The target is a ricin B lectin domain-containing protein from Suillus.

Target sequence: MSDRLPKDGHSCKIRNVFYNTQHADLERGSSAVGTPITGHTDDGSSEGGDNRTFMVSYTGGAEDLVTIINLKSKTYASADTLGMKLEGNGSPVVYQLIESQLSQGEFIIRKQNTNFVWYLDSDWNKTQIRIVSTPAETDKKQYWKFVQQE

Starting minibinder sequence: QVKLSEDPEDRAELEAQLRRMTPTARAVALRLVAAYREHEDDPDVDKILAAEYLQLVAEFGPSEQDALQVAAFMSEYVVRAERRARERERQ

The two are predicted to dock like this:
Amino acid sequence: MSDRLPKDGHSCKIRNVFYNTQHADLERGSSAVGTPITGHTDDGSSEGGDNRTFMVSYTGGAEDLVTIINLKSKTYASADTLGMKLEGNGSPVVYQLIESQLSQGEFIIRKQNTNFVWYLDSDWNKTQIRIVSTPAETDKKQYWKFVQQE
Amino acid sequence: QVKLSEDPEDRAELEAQLRRMTPTARAVALRLVAAYREHEDDPDVDKILAAEYLQLVAEFGPSEQDALQVAAFMSEYVVRAERRARERERQ
């Protein structure tokens, strides 16, 4: 129902709520397995902006279950071997998007069937996004906005 | 001597987290901490940890829940360790 849900198959940027200058960024847009996905400022340039452009695809099982692909690399926003850090690789992860009941359009991105969520620790560029056990609901570093690219 | 952290508050929090983990998850996590400390200055430390983890999976047979506990602990441990290292370099 929310107009702020990412649209199936449409491109978006994924912005951190707490560090609201920082967007999910695939380093150099590389398709190499293990490429970090970090928090990074968005300068709006078309050349740099491709690293921060993702597509959300709904799996069809439930309305809030998605996979997320970087459109430049065509690789998934996925977890590293230990499940601790967000990276680009060829192994899809299904995420559940959970909208904040207090702040419309702000989402937790949670690994399906777990309590592990995307989390950004700082506003320093190239801070790798972590996948962490759900922090307190008031910790806004776990919330993200899906911003349509235009 | 500090095993988990030189900072008393970080150490107390990490030790409390270890106490809440299953015995298997705790054993695996402590082995990964040892590997991290041995190699923390190595630019390939993430690959080293991944290799050690796969060996520990074969050795300990952690459950899916054990693996989630290990991931949560190691994430907190590494972030705090990296923060402390950056603070030392400023001196």

All structures and outcomes here are model predictions, and none has been tested by experiment.

The first variant changed two residues in the binder's helix 4, Ser75 to Ile and Val79 to His. Both had engaged target Arg130, the serine through a hydrogen bond and the valine by resting against it. Predicted affinity fell, and the starting design remained the parent. The model could not place the variant reliably on the target. Losing the serine hydroxyl may have contributed, although either mutation could have been responsible.

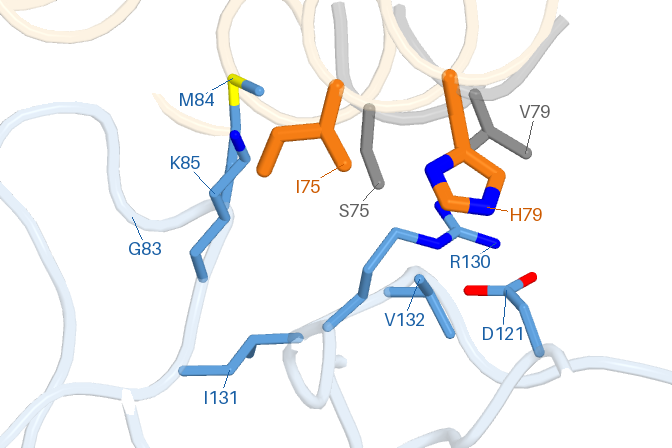
Ser75 to Ile and Val79 to His, overlaid on the parent's pose near target Met84, Asp121 and Arg130, with old side chains in gray, new ones in orange and target residues in blue. In every panel, a dashed line is a polar contact in that particular model; only those that persist from model to model count as bonds in the text.

The next variant combined Glu52 to Arg and Leu54 to Arg in helix 3 with Leu68 to Glu and Ala72 to Ser in helix 4. Glu52 had no stable partner, but Leu54 had touched target Thr81, Leu68 target Thr114 and Phe116, and Ala72 that same phenylalanine. It ranked worse and was dropped. No dependable binding arrangement emerged, plausibly because three nonpolar contact residues had become polar or charged.

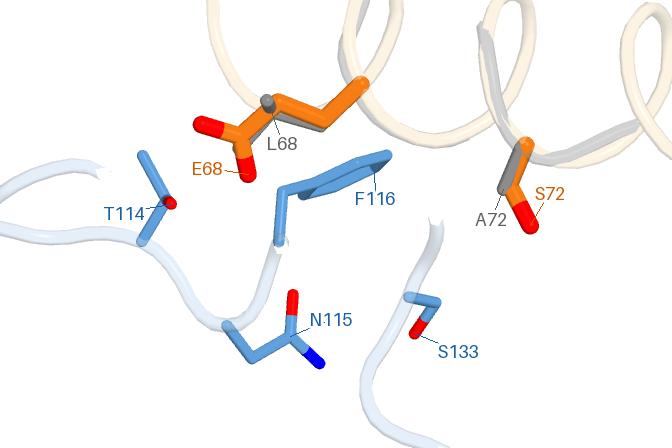
Leu68 to Glu and Ala72 to Ser, overlaid on the parent's pose beside target Thr114 and Phe116.

Two loop mutations, Lys3 to Glu and Pro62 to Leu, were then tried with Ala50 to Asn in helix 3 and Val79 to Leu. The loop residues had made no lasting contact, while Ala50 had leaned on target Thr81 and Val79 on target Arg130. The modelled interaction got stronger, and this variant became the parent.

Asn50 kept the contact with target Thr81 and added hydrogen bonds to target Asp80 and the backbone of target Leu82. Leu79 reached target Asp121 as well as Arg130. Elsewhere, binder Ser75 gained a hydrogen bond to the backbone of target Ile131 and binder Ala71 met target Leu82, while binder Leu68 and Met74 lost their earlier contacts. An amide able to bond with the target loop and a longer nonpolar side chain at position 79 probably helped, though neither was tested alone.

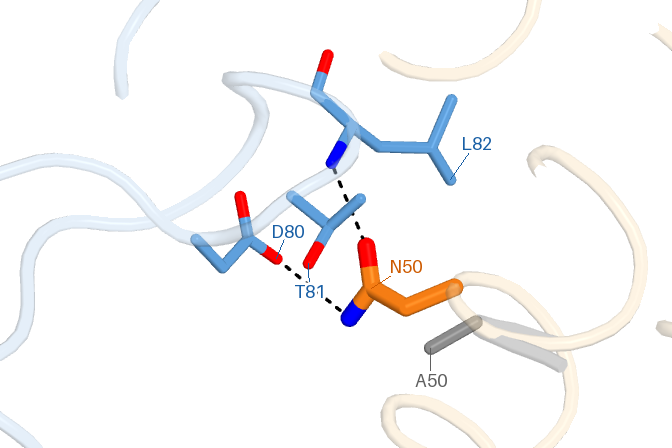
Ala50 to Asn beside target Asp80, Thr81 and Leu82.

On this parent, Asp42 to Asn was paired with Ala71 to Gly. Asp42 lay in a loop without a regular target partner, and Ala71, in helix 4, sat against target Leu82. The variant scored above the parent, and both mutations were carried forward. Gly71 only grazed that leucine, and binder Asn50 gained a hydrogen bond to the backbone of target Thr81. Removing the methyl group may have let the target loop settle closer, but a contribution from Asn42 could not be excluded.

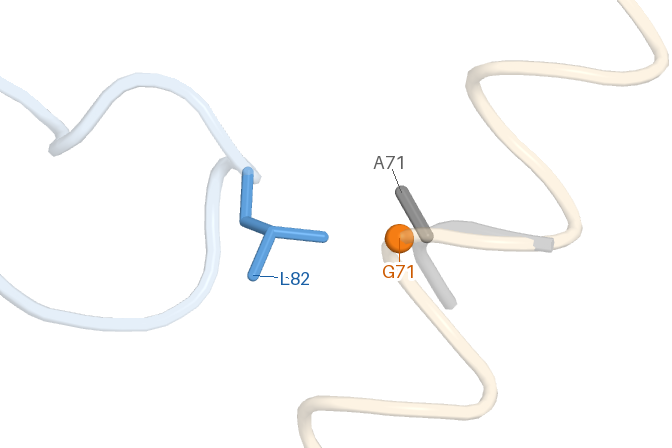
Ala71 to Gly next to target Leu82.

Ala35 to Val in helix 2 came next, together with Ala67 to Gln in helix 4. Neither alanine had been in sustained contact with the target. Predicted affinity rose sharply, making this the new parent. The new side chains did not engage the target either, although binder Arg83 gained a hydrogen bond to target Tyr119. An effect on how the helices sat together was possible, but direct contacts did not explain so large a gain.

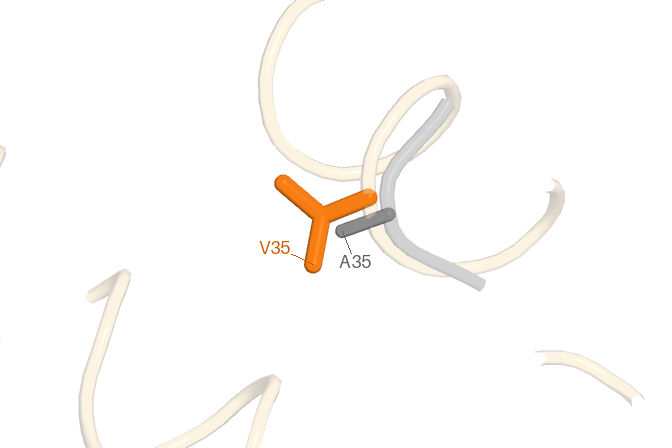
Ala35 to Val, with no target residue near enough to draw.

Another variant carried Tyr53 to His and Gly71 to Thr. Tyr53, in helix 3, had lain against target Thr81 and Leu82, and Gly71 had just brushed the same leucine. It ranked far worse and was set aside. The model found no reliable way to dock it. A smaller, more polar ring may have covered the target loop less well, and a branched threonine may have crowded it.

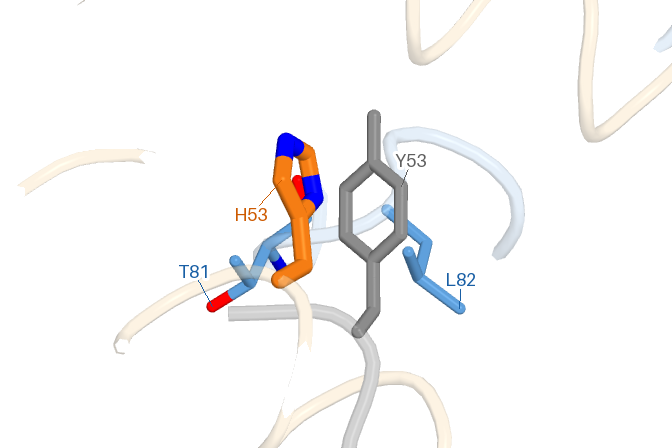
Tyr53 to His beside target Thr81 and Leu82.

Leu54 to Ile was then combined with three helix 4 mutations: Glu76 to Leu, Arg83 to Asn and Glu89 to Asp. Leu54 had rested on target Thr81, Glu76 had skimmed target Val132 and Ser133, and Glu89 had lightly touched target Trp124. Arg83 had formed a hydrogen bond with target Tyr119 and a salt bridge with target Asp121, despite the nearby positive charge of target Lys141.

The modelled interaction got much weaker, and the parent was kept. Ile54 still met target Thr81, but Leu76 and Asp89 had no stable contacts, and Asn83 scarcely reached target Asp121. The loss of arginine's reach and charge was a likely cause, although the other mutations may have shared in the cost.

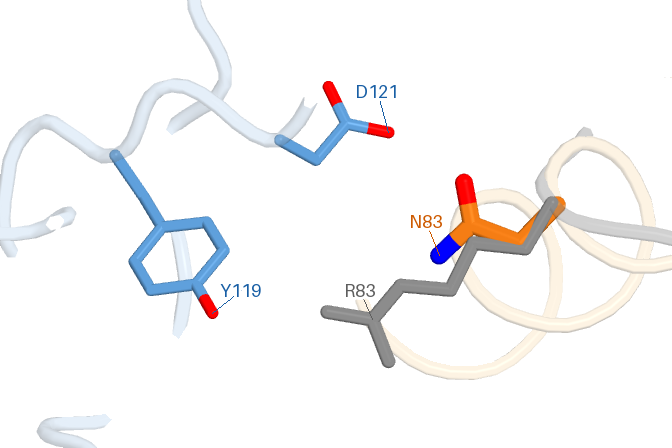
Arg83 to Asn with target Tyr119 and Asp121.

The following variant introduced Glu76 to Lys and Arg86 to Lys. Glu76 had only marginal contact with target Val132 and Ser133. Arg86, farther along helix 4, had held target Asp121 by a salt bridge and a hydrogen bond to its backbone, while lying against target Ser122 and Trp124. By the model, the variant was far less likely to bind, and it was dropped. Its position on the target was uncertain. Lysine lacks arginine's flat guanidinium group, which may have mattered at position 86, but the charge reversal at position 76 was also a candidate.

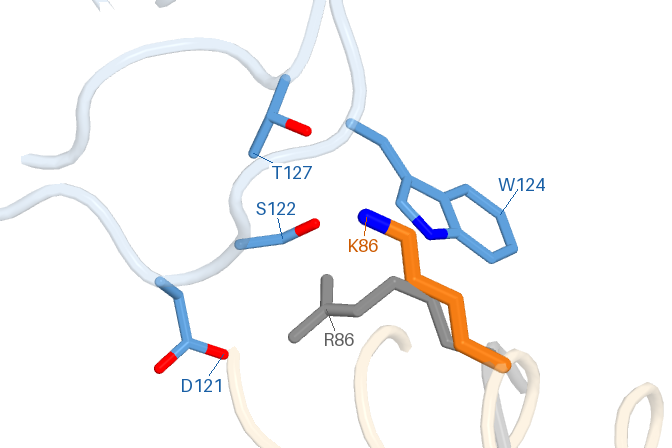
Arg86 to Lys, overlaid on the parent's pose near target Asp121, Ser122 and Trp124.

Glu76 to Thr was tried alongside Glu82 to Gln. Whereas Glu76 had merely grazed the target, Glu82 in the same helix had formed salt bridges with target Lys85 and Arg130. This pair scored far below the parent and was not kept. No well-defined complex was predicted. Both mutations removed negative charge, and a neutral glutamine was probably a poor substitute beside two basic target residues.

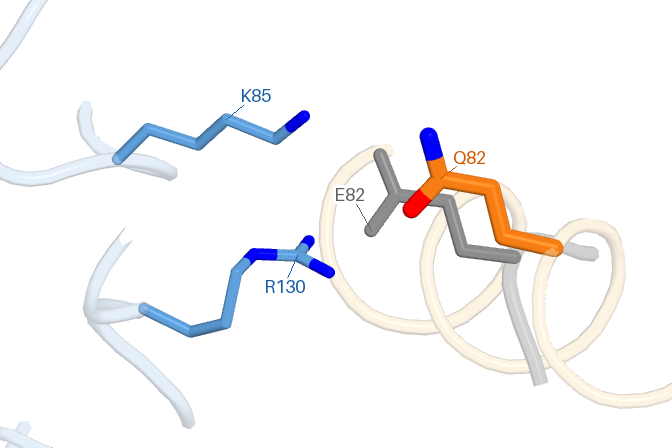
Glu82 to Gln, overlaid on the parent's pose beside target Lys85 and Arg130.

Next came Leu32 to Trp in helix 2, with Asn50 to Arg, Gly71 to Phe and Arg83 to Asn. Leu32 and Gly71 had both lightly touched target Leu82, Asn50 had hydrogen bonded along the target loop from Asp80 to Leu82, and Arg83 had engaged target Tyr119 and Asp121. Predicted affinity fell steeply, so the parent stood. The model could not settle on a binding arrangement. Three bulky side chains may have overcrowded the area around target Leu82, while the parent's polar bonds at positions 50 and 83 were probably disrupted.

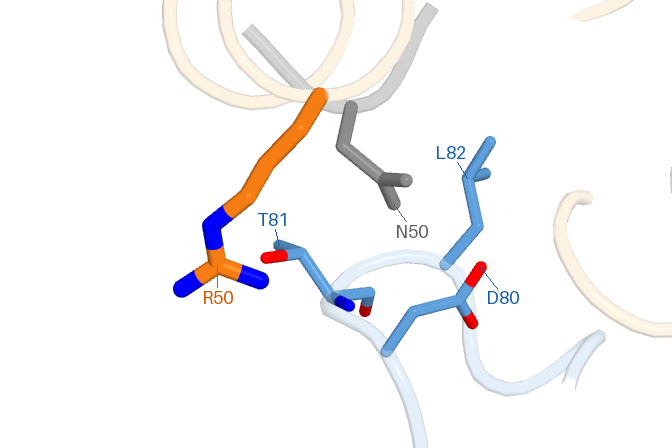
Asn50 to Arg, overlaid on the parent's pose at target Asp80, Thr81 and Leu82.

Arg84 to Ala was tested alone, at a helix 4 position with no persistent target contact. The variant ranked about level with the parent and was not adopted. Ala84 also stayed clear of the target, and binder Asn50 lost its close packing with target Leu82 at no evident cost. The side chain at position 84 appeared to contribute little.

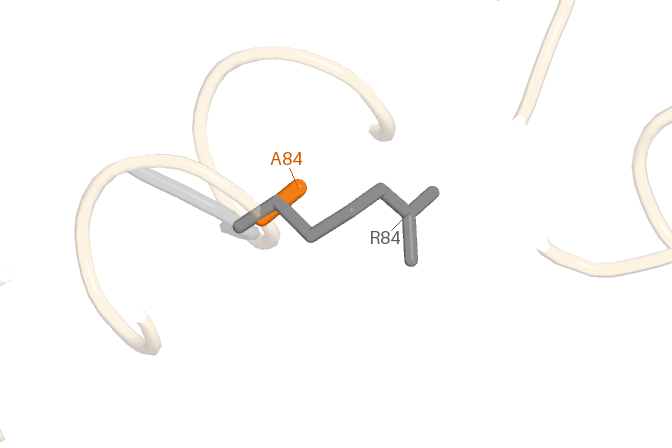
Arg84 to Ala, with no target residue within drawing range.

Tyr77 to Phe removed a hydroxyl from another helix 4 residue without a regular target partner. Predicted affinity was essentially unchanged, and the parent was retained. Phe77 made no lasting contact either, suggesting that the interface had no use for that hydroxyl.

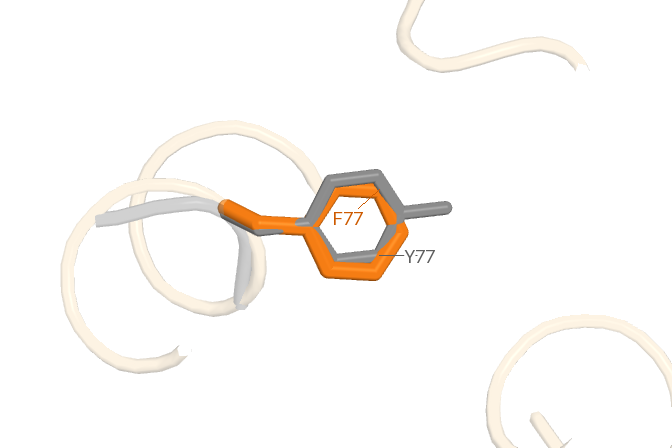
Tyr77 to Phe, with no target residue close enough to show.

A further variant combined Asn50 to Ser, Ser63 to Thr, Gly71 to Ala and Leu79 to Ile. Asn50 had bonded to target Asp80 and the adjoining backbone, and Ser63 lay in a loop with no stable target contact. Gly71 had skimmed target Leu82, and Leu79 had pressed against target Asp121 and Arg130. The variant ranked far worse and was discarded. It could not be placed with confidence. Serine may have been too short to reproduce the asparagine's bonds, while the restored methyl at position 71 and the altered branching at position 79 could have disturbed the fit.

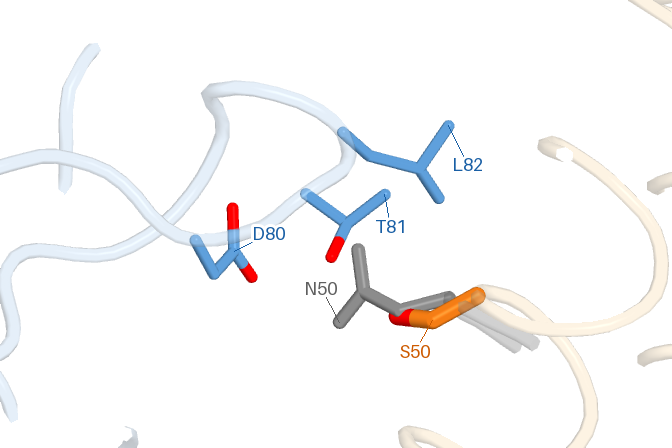
Asn50 to Ser beside target Asp80, Thr81 and Leu82.

Glu76 to Gln was then paired with Arg90 to Met, near the end of helix 4. Both old residues had made only glancing contacts, Glu76 with target Val132 and Ser133, and Arg90 with target Trp124. The modelled interaction became much weaker, and neither mutation was kept. Neither new residue held a steady contact, and binder Arg86 no longer rested on target Ser122. These small changes did not readily explain the size of the fall. Every replacement of Glu76 had removed its charge and accompanied a large loss, hinting at an electrostatic role, but none had been made alone.

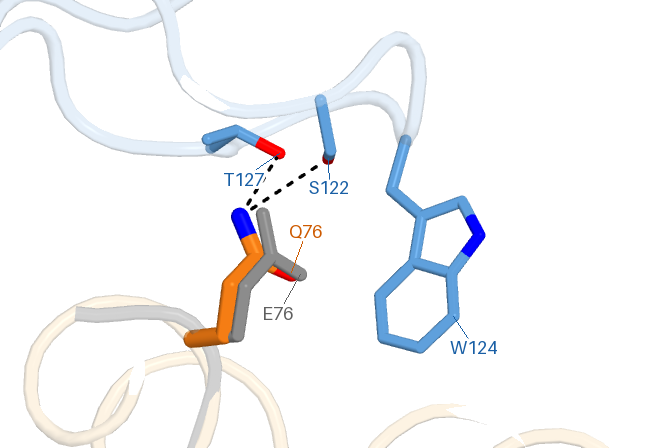
Glu76 to Gln, with the parent overlaid on the variant's pose and target Ser122, Trp124 and Thr127 drawn.

Leu49 to Lys in helix 3 was tried with Glu89 to Leu. Leu49 had just reached target Leu82 and Met84, and Glu89 had brushed target Trp124. The model judged this variant far less likely to bind, leaving the parent in place. No reliable docking was found. A charge beside two nonpolar target side chains was plausibly unfavorable, though its effect could not be separated from the loss of Glu89.

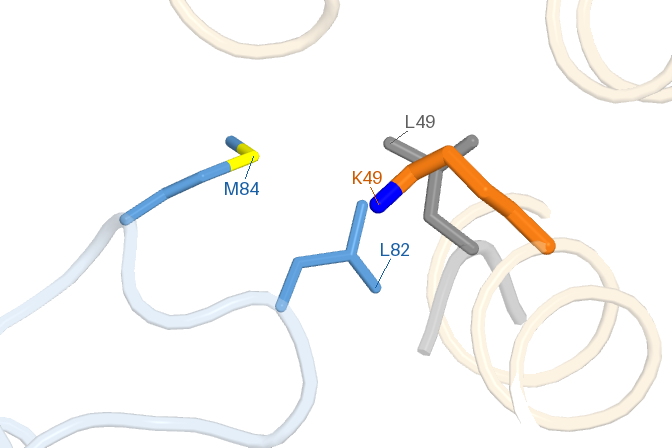
Leu49 to Lys near target Leu82 and Met84.

Tyr53 to Ile and Glu89 to Arg followed. The tyrosine had covered target Thr81 and Leu82, while the glutamate had made slight contact with target Trp124. The variant scored far below the parent and was rejected. Its placement was again uncertain. As with histidine, a smaller side chain at position 53 may have failed to supply tyrosine's broad surface, although the charge reversal at position 89 could also have hurt.

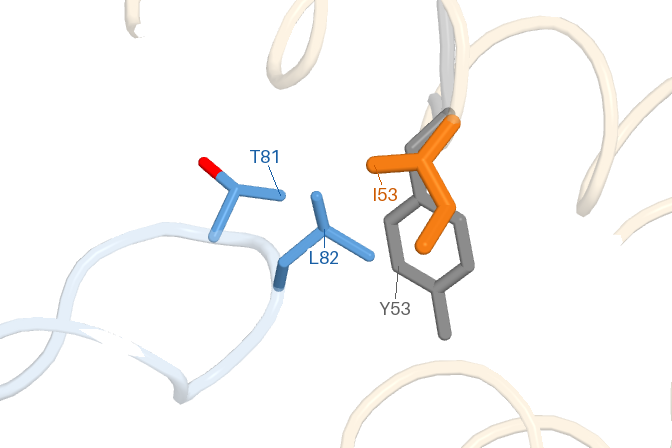
Tyr53 to Ile, overlaid on the parent's pose beside target Thr81 and Leu82.

Ser63 to Thr was then made by itself, at the loop position that had no stable target contact. Predicted affinity rose, and the variant became the parent. Thr63 did not engage the target, but binder Arg90 now lay against target Trp124. The benefit was presumably indirect, perhaps through the shape of the loop leading into helix 4. The result also suggested that the earlier variant containing Thr63 had suffered from its other mutations.

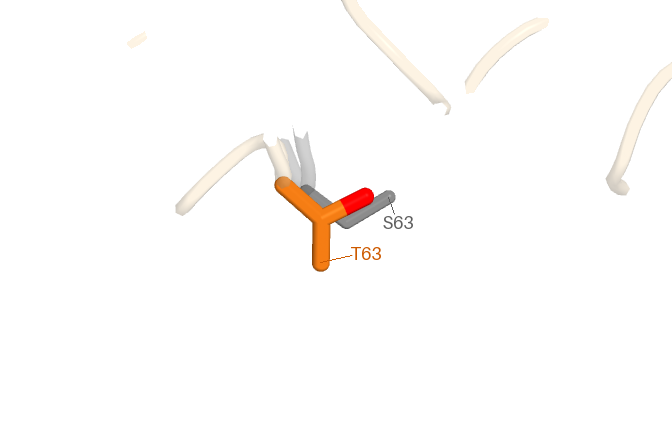
Ser63 to Thr, with no target residue near enough to appear.

Arg20 to Gln changed a helix 1 residue that had no sustained contact with the target. The variant scored about the same as the parent and was not carried forward. Gln20 found no target partner, and binder Arg90 lost its packing with target Trp124. That contact was therefore unlikely to explain the gain from Thr63 on its own.

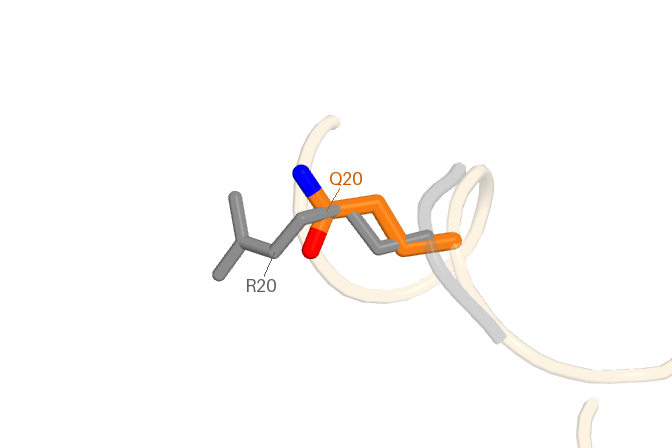
Arg20 to Gln, with no target residue close enough to include.

The best design was the parent carrying Thr63, which ranked far better than the start and had a confidently predicted interface. It contained Lys3 to Glu, Ala35 to Val, Asp42 to Asn, Ala50 to Asn, Pro62 to Leu, Ser63 to Thr, Ala67 to Gln, Ala71 to Gly and Val79 to Leu.

Final sequence: QVELSEDPEDRAELEAQLRRMTPTARAVALRLVAVYREHEDNPDVDKILNAEYLQLVAEFGLTEQDQLQVGAFMSEYVLRAERRARERERQ

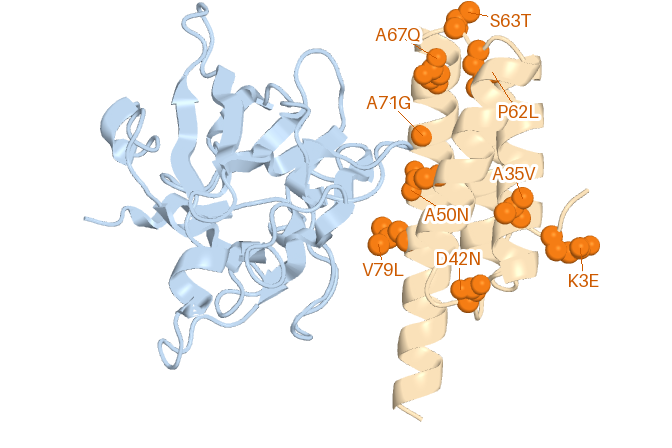
The whole final complex, with the target in pale blue, the binder in pale orange and side chains that differ from the start as orange spheres.

The predictions favored a binder that met this target with helices 3 and 4. On helix 3, that meant an amide at position 50 to hydrogen bond with the target loop from Asp80 to Leu82, a broad aromatic ring at 53 and a nonpolar residue at 54 to cover that loop, and an acid at 46 facing target Lys85. On helix 4, the favored design left room for target Leu82 with Gly71 and set nonpolar Ala72, Met74 and Val78 against target Phe116, Leu82 and Met84, respectively. Small, polar Ser75 bonded to the target strand at Arg130 and Ile131, and Leu79 spanned target Asp121 and Arg130. Farther along, charges were complementary: binder Glu82 paired with target Lys85 and Arg130, and binder Arg83 and Arg86 with target Asp121.

The predictions argued against added bulk at binder position 71, charges in place of the nonpolar contact residues, and replacing Asn50, Tyr53 or the salt-bridging residues of helix 4. They also favored keeping Glu76 and Glu89 despite their faint contacts. These cautions all came from combined mutations, so the share of each position remained uncertain. Away from the interface, the model favored Thr63 and the pair Val35 and Gln67, which raised predicted affinity without any steady target contact of their own.